Q: What chemical problem does this site pose?

A: The target, a YolD-like family protein from Flavobacteriales, presents aromatic side chains on its strands beside glycine-containing loops. A nanobody has to cover the rings while satisfying the polar backbone nearby. All structures and binding effects discussed here are computed, not measured.

Q: These are the starting sequences, each numbered sequentially rather than by an antibody scheme.

Target: MQEVVKTKPQIIEKELIPQLKFPKELSHVQQEGLMEKLIEATKLGNIDHVKVAIVFEDSEGVKQVETTIWAAGLNYICLKGGMWLPIANIIKIETL

Nanobody: EVQLVESGGGLVQAGGSLRLSCVASGISSSLDFMAWYRQPPGNERDWVATIAGEYTYYADSVKGRFTVSRDNAKNTLYLQMNSLEPEDTATYYCWDPDADIWGQGTLVTVSS

Predicted starting complex, target first:
């Protein structure tokens, strides 16, 4: 059974994302309407350069990056700087 | 099944230009969300550019010199490389993130 995130995420720099390993399945409940929120955050990122907090799960646990979303596809988002994050591992996003 | 095939690499003098092509084929291929990467000899793959819908993004090292474009009628993504420098020497790859498919790469060698 998946759980809502209660633990404090480890905040990391987005440049570390390429070194991370992502499990196939998320062990936490994804935020309601996550895809719609990613699309809106992408618009705000491109128009107004708005940063968001992106909370996700990798093989070591729950982490957070704070950055602009450049693009949202079906399975990945592209972050400012060219880093890519799988949507299946994203737990939630929050405005900063 | 999606396949990506890069071409257009070769030997070019510093200051020169090349245009790389990435031809996509397969049922689920799409050019709306694609990336270019390069791997210099003996190094890891580095991000070069992303195209997402009408937006394009570039690594700082190539801004103003490289341009991504697409021709949807030909299912082809292009990388126009101008003002090439010896540091641009690498094997260039296109990547389809949604299919998680890489091309085989095309070698670009920039001589000084």
């Amino acid at each position: 059974m998946q759980e809502v995130v209660k633990t404090k995420p480890q905040i990391i720099e987005k440049e570390l994302i390429p070194q991370l390993k992502f499990p196939k399945e998320l062990s936490h409940v994804q935020q309601e309407g996550l895809m719609e929120k990613l699309i809106e955050a992408t618009k705000l990122g491109n128009i107004d350069h708005v940063k968001v907090a992106i909370v996700f799960e990798d093989s070591e646990g729950v982490k957070q990056v704070e950055t602009t979303i450049w693009a949202a596809g079906l399975n990945y988002i592209c972050l400012k700087g060219g880093m890519w994050l799988p949507i299946a591992n994203i737990i939630k996003i929050e405005t900063l | 099944e999606v396949q990506l095939v890069e071409s257009g690499g070769g030997l070019v003098q510093a200051g020169g230009s090349l245009r790389l092509s990435c031809v996509a084929s397969g049922i689920s291929s799409s050019l709306d969300f694609m990336a270019w990467y390069r791997q210099p000899p003996g190094n890891e793959r580095d991000w070069v550019a992303t195209i997402a819908g009408e937006y394009t993004y570039y690594a700082d090292s190539v801004k103003g010199r490289f341009t991504v474009s697409r021709d949807n009628a030909k299912n082809t993504l292009y990388l126009q490389m101008n003002s090439l420098e010896p540091e641009d020497t690498a094997t260039y790859y296109c990547w389809d993130p949604d299919a998680d498919i890489w091309g085989q790469g095309t070698l670009v060698t920039v001589s000084s």

In the first trial, what does F33→Q in the binder's CDR1 do?

A: Predicted binding is stronger. F33 lies against the target's A71, A72, G73, Y76 and W84, whereas glutamine hydrogen-bonds to the backbone of A72 and G73. An amide plausibly suits this polar edge, although binder Y37 loses its hydrogen bond to W84. This becomes the current lead.

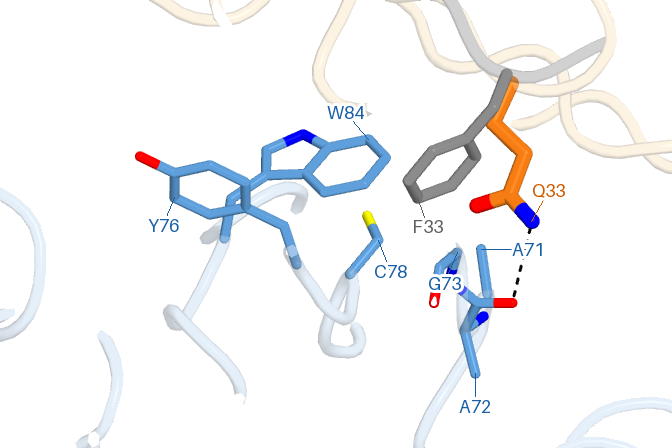
F33→Q near target A72, G73 and W84, with the old side chain gray, the new one orange and target residues blue. Each close-up shows one of several predicted models, with close polar atoms joined by dashes; the text follows the consensus of the predictions, so the two can differ.

Q: What about S29→A/D98→Y, in CDR1 and CDR3?

A: The design ranks far worse, and no reliable pose emerges. S29 has no steady target contact, while D98 touches target L74 and hydrogen-bonds to its backbone. That makes position 98 the likelier cause, but the pair cannot establish it.

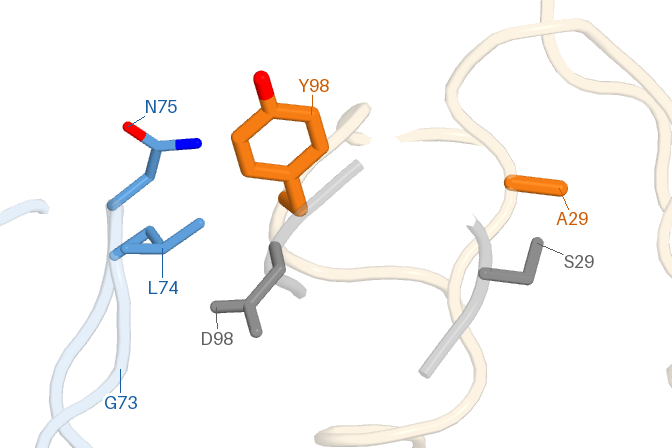
S29→A/D98→Y, shown with target G73, L74 and N75.

Q: And D98→Y alone?

A: Predicted affinity falls sharply, so this mutation is damaging by itself. Tyrosine rests against target G73 and L74, but the hydrogen bonds to L74 and N75 disappear. The loop seems to favor a compact hydrogen-bond acceptor over a ring.

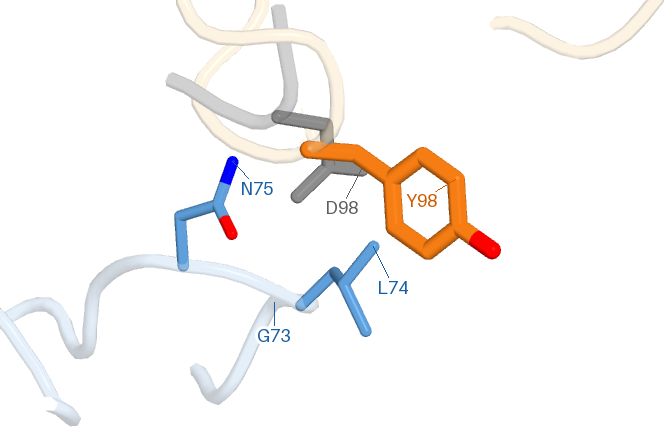
D98→Y beside target G73, L74 and N75.

Q: How does P97→A in CDR3 fare?

A: The modelled interaction gets weaker. Proline touches target Y76 and W84, while alanine reaches only W84. Proline's ring probably supplies both nonpolar surface and loop rigidity, so it stays.

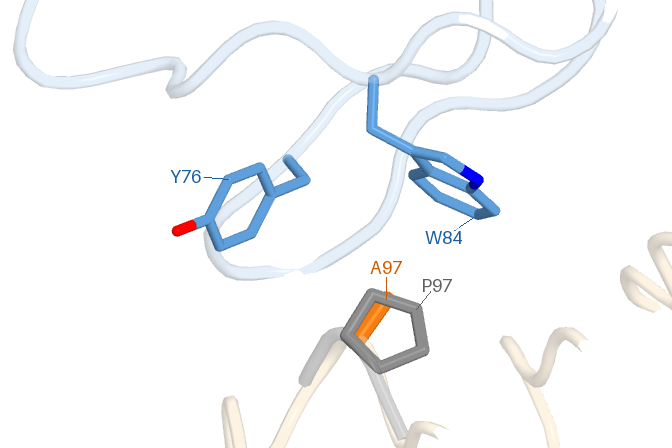
P97→A with target Y76 and W84.

Q: What happens with Y57→S in CDR2?

A: It ranks worse. Tyrosine hydrogen-bonds to target N46 and leans on W70. Serine keeps contact with W70 and bonds to the G81 backbone instead, but the pose shifts and binder Q33 loses its backbone bonds. The new contacts apparently fall short of compensating.

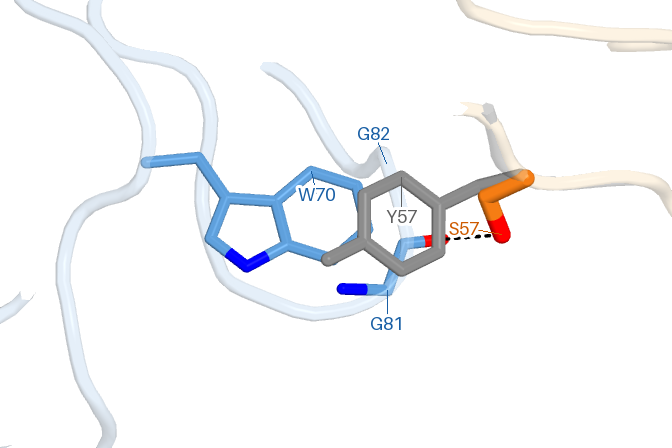
Y57→S near target W70, G81 and G82, with the old binder laid onto the new pose.

Q: And Y57→I?

A: This is predicted to destabilize the complex greatly. Isoleucine cannot make tyrosine's hydrogen bond to target N46, and its branched shape may fit poorly beside W70. Without a trustworthy pose, that remains conjecture.

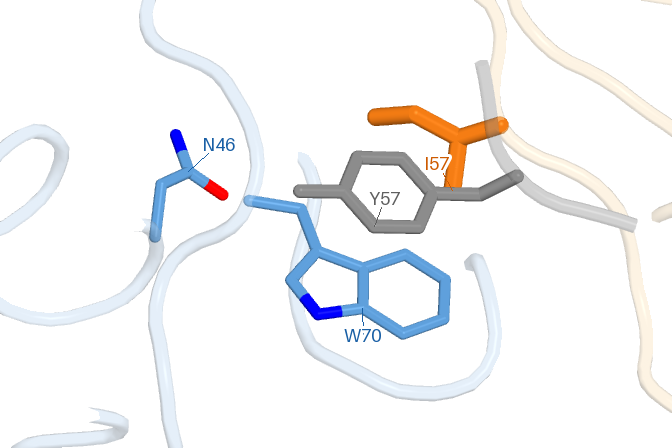
Y57→I with target N46 and W70.

Q: What does T50→D in CDR2 do?

A: Predicted binding is much weaker, and the binder has no dependable placement. Threonine sits against target C78 and W84, where burying a negative charge is probably costly.

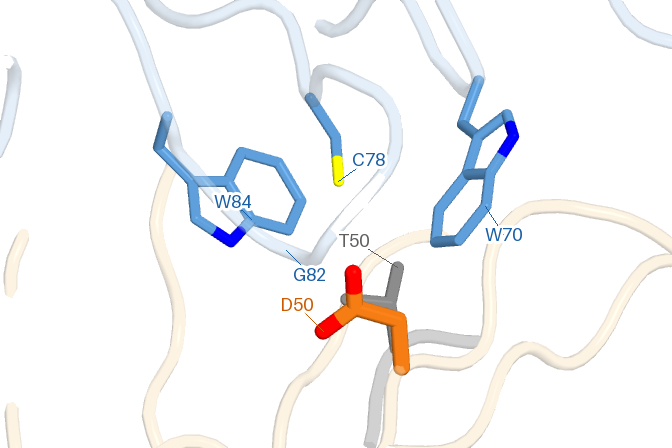
T50→D among target W70, C78, G82 and W84.

Q: Back at position 57, how does Y57→R compare?

A: It ranks far below the current lead. Like tyrosine, arginine bonds to target N46 and touches W70, so these contacts do not explain the drop. Confining a flexible, charged side chain may carry a cost.

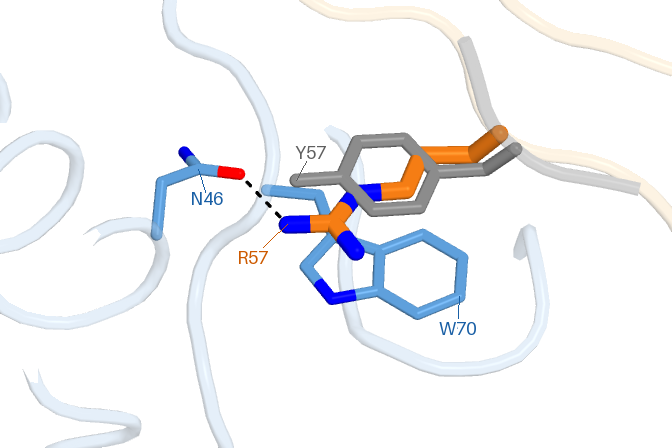
Y57→R beside target N46 and W70.

Q: What about D98→G/D100→G in CDR3?

A: Predicted affinity drops steeply. Glycine 98 keeps the main-chain bond to target N75 but loses L74. In the current lead, D100 lies against target Y76 and hydrogen-bonds to it, whereas glycine only grazes it. Either loss, or a looser loop, could be responsible.

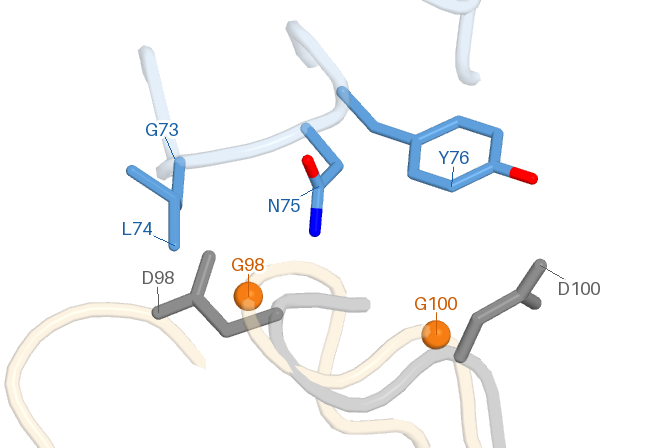
D98→G/D100→G with target G73, L74, N75 and Y76.

Q: And T50→F?

A: The design ranks far worse and yields no credible pose. Phenylalanine is nonpolar, but probably too large for the space threonine occupies against target C78 and W84.

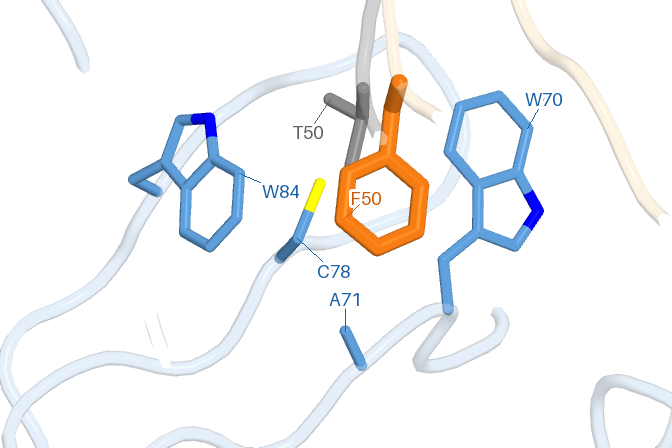
T50→F among target W70, A71, C78 and W84.

Q: What comes of Q33→F/D100→G?

A: The modelled interaction gets much weaker. Restoring phenylalanine trades the bonds to target A72 and G73 for packing, while glycine 100 leaves Y76. The first trial already favors glutamine over phenylalanine, so D100's own share is uncertain.

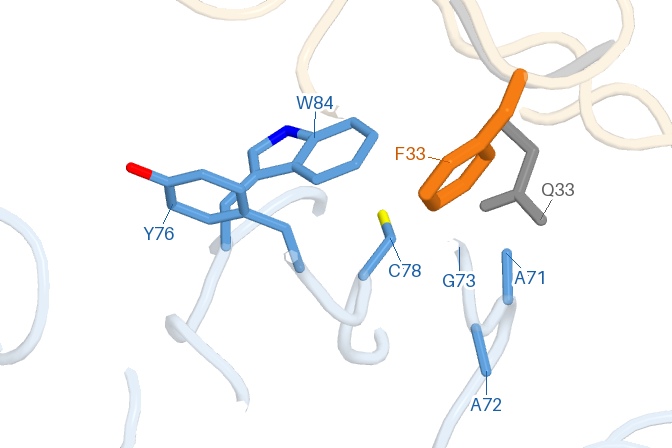
Q33→F near target A71, A72, G73 and W84.

Q: How does Y57→G fare?

A: It is predicted to stabilize the complex. Glycine gives up the bond to target N46 and only brushes W70, G81 and G82, but the binder settles differently. Its framework E44 forms a salt bridge with target K21, and its W47 leaves W70 and meets P18. Binder Q33 exchanges its backbone bonds for contact with W84.

Removing the side chain may permit a fit that even serine does not, while tyrosine outranks the other side chains tried in the earlier arrangement. This is now the current lead, carrying Q33 and G57.

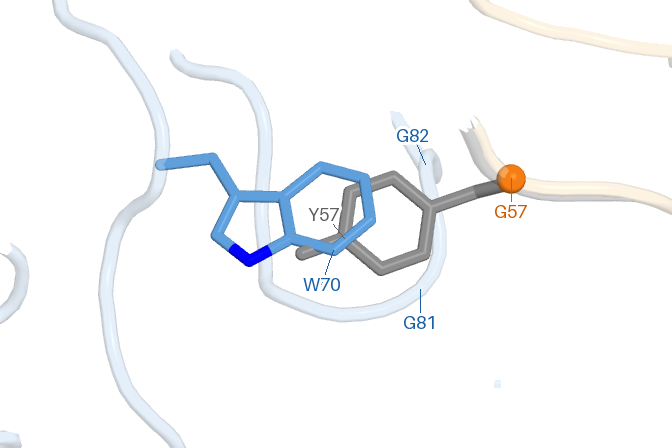
Y57→G near target W70, G81 and G82, with the old binder laid onto the new pose.

Q: What does A35→I in CDR1 do?

A: Predicted binding weakens greatly. Both residues touch target W84, and binder D98 even gains contacts, so the contacts offer no clear explanation. Isoleucine may crowd the tryptophan or neighboring binder residues.

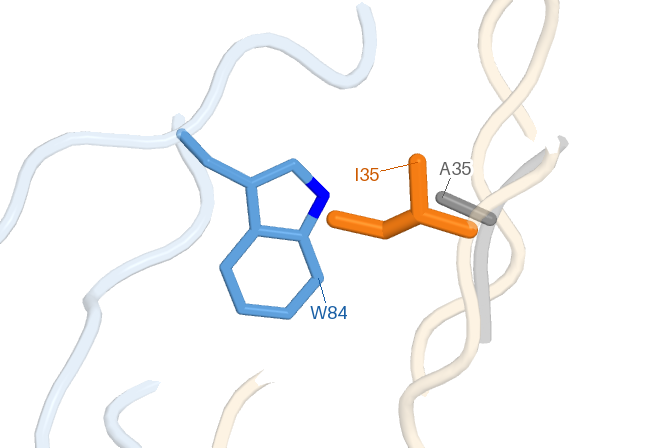
A35→I against target W84.

Q: And Q33→S?

A: The ranking is essentially unchanged. Serine touches target W84 as glutamine now does, which suggests the long amide is dispensable in this pose. The current lead keeps Q33.

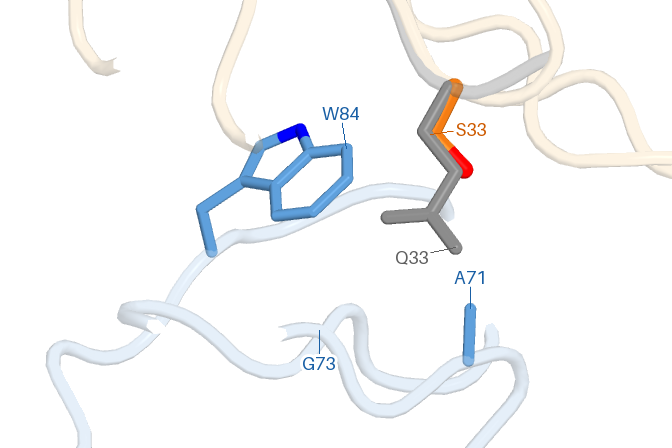
Q33→S with target A71, G73 and W84.

Q: What about T50→Q?

A: Predicted affinity falls a long way, and the pose becomes uncertain. In the current lead, threonine fits against target G82 and W84 and hydrogen-bonds to both, reaching G82 through its backbone. Glutamine is polar too, but probably too long for that geometry.

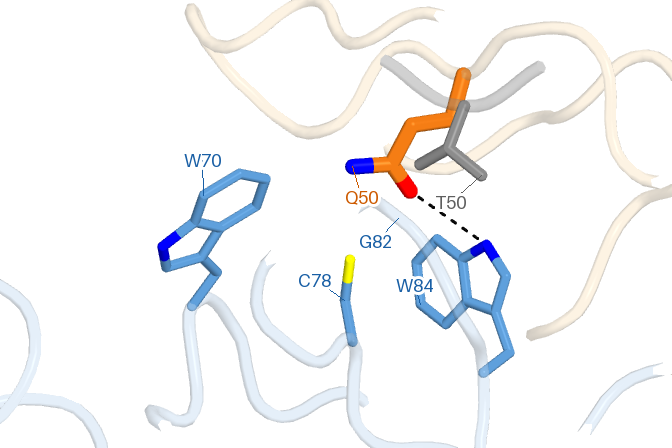
T50→Q among target W70, C78, G82 and W84.

Q: How does G53→D/Y55→H in CDR2 turn out?

A: The modelled interaction gets stronger. G53 has no steady contact, and aspartate only skims target W70 and A71. Histidine keeps tyrosine's hydrogen bond to N46 and its contact with W70, using a smaller ring. These modest changes do not clearly explain the gain, and neither mutation can take the credit alone. Both are carried forward.

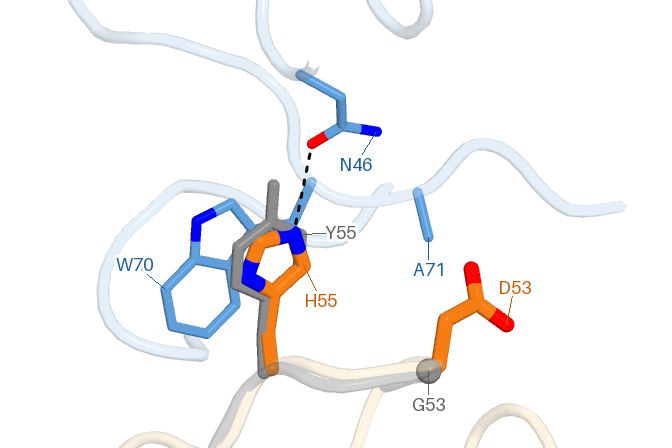
G53→D/Y55→H near target N46, W70 and A71.

Q: Which design is best overall?

A: The one combining F33→Q/G53→D/Y55→H/Y57→G. It ranks far better than the start, and its interface is predicted with confidence.

Final sequence: EVQLVESGGGLVQAGGSLRLSCVASGISSSLDQMAWYRQPPGNERDWVATIADEHTGYADSVKGRFTVSRDNAKNTLYLQMNSLEPEDTATYYCWDPDADIWGQGTLVTVSS

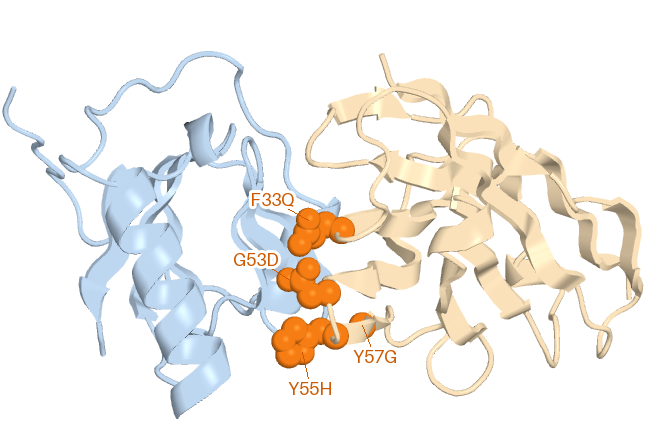
The whole final complex, with the target pale blue, the binder pale orange and side chains that differ from the start as orange spheres.

Q: What does this target want from a binder?

A: The predictions favor a close fit around target W84, provided by binder Q33, A35, T50, W95 and P97, the last two also covering Y76. Position 50 favors threonine, small and able to hydrogen-bond, and position 35 favors alanine. Position 33 accepts glutamine or serine.

Around that center, the models favor aspartate at binder 98 for the backbone of target L74, and a hydrogen-bonding ring at 55 for N46 and W70, with histidine tested only alongside D53. Glycine at 57 goes with a pose in which binder E44 pairs with K21 and W47 meets P18.

They disfavor extra bulk at 35, charge or bulk at 50, isoleucine, arginine or serine at 57, alanine at 97, tyrosine at 98, and replacing both CDR3 aspartates with glycine.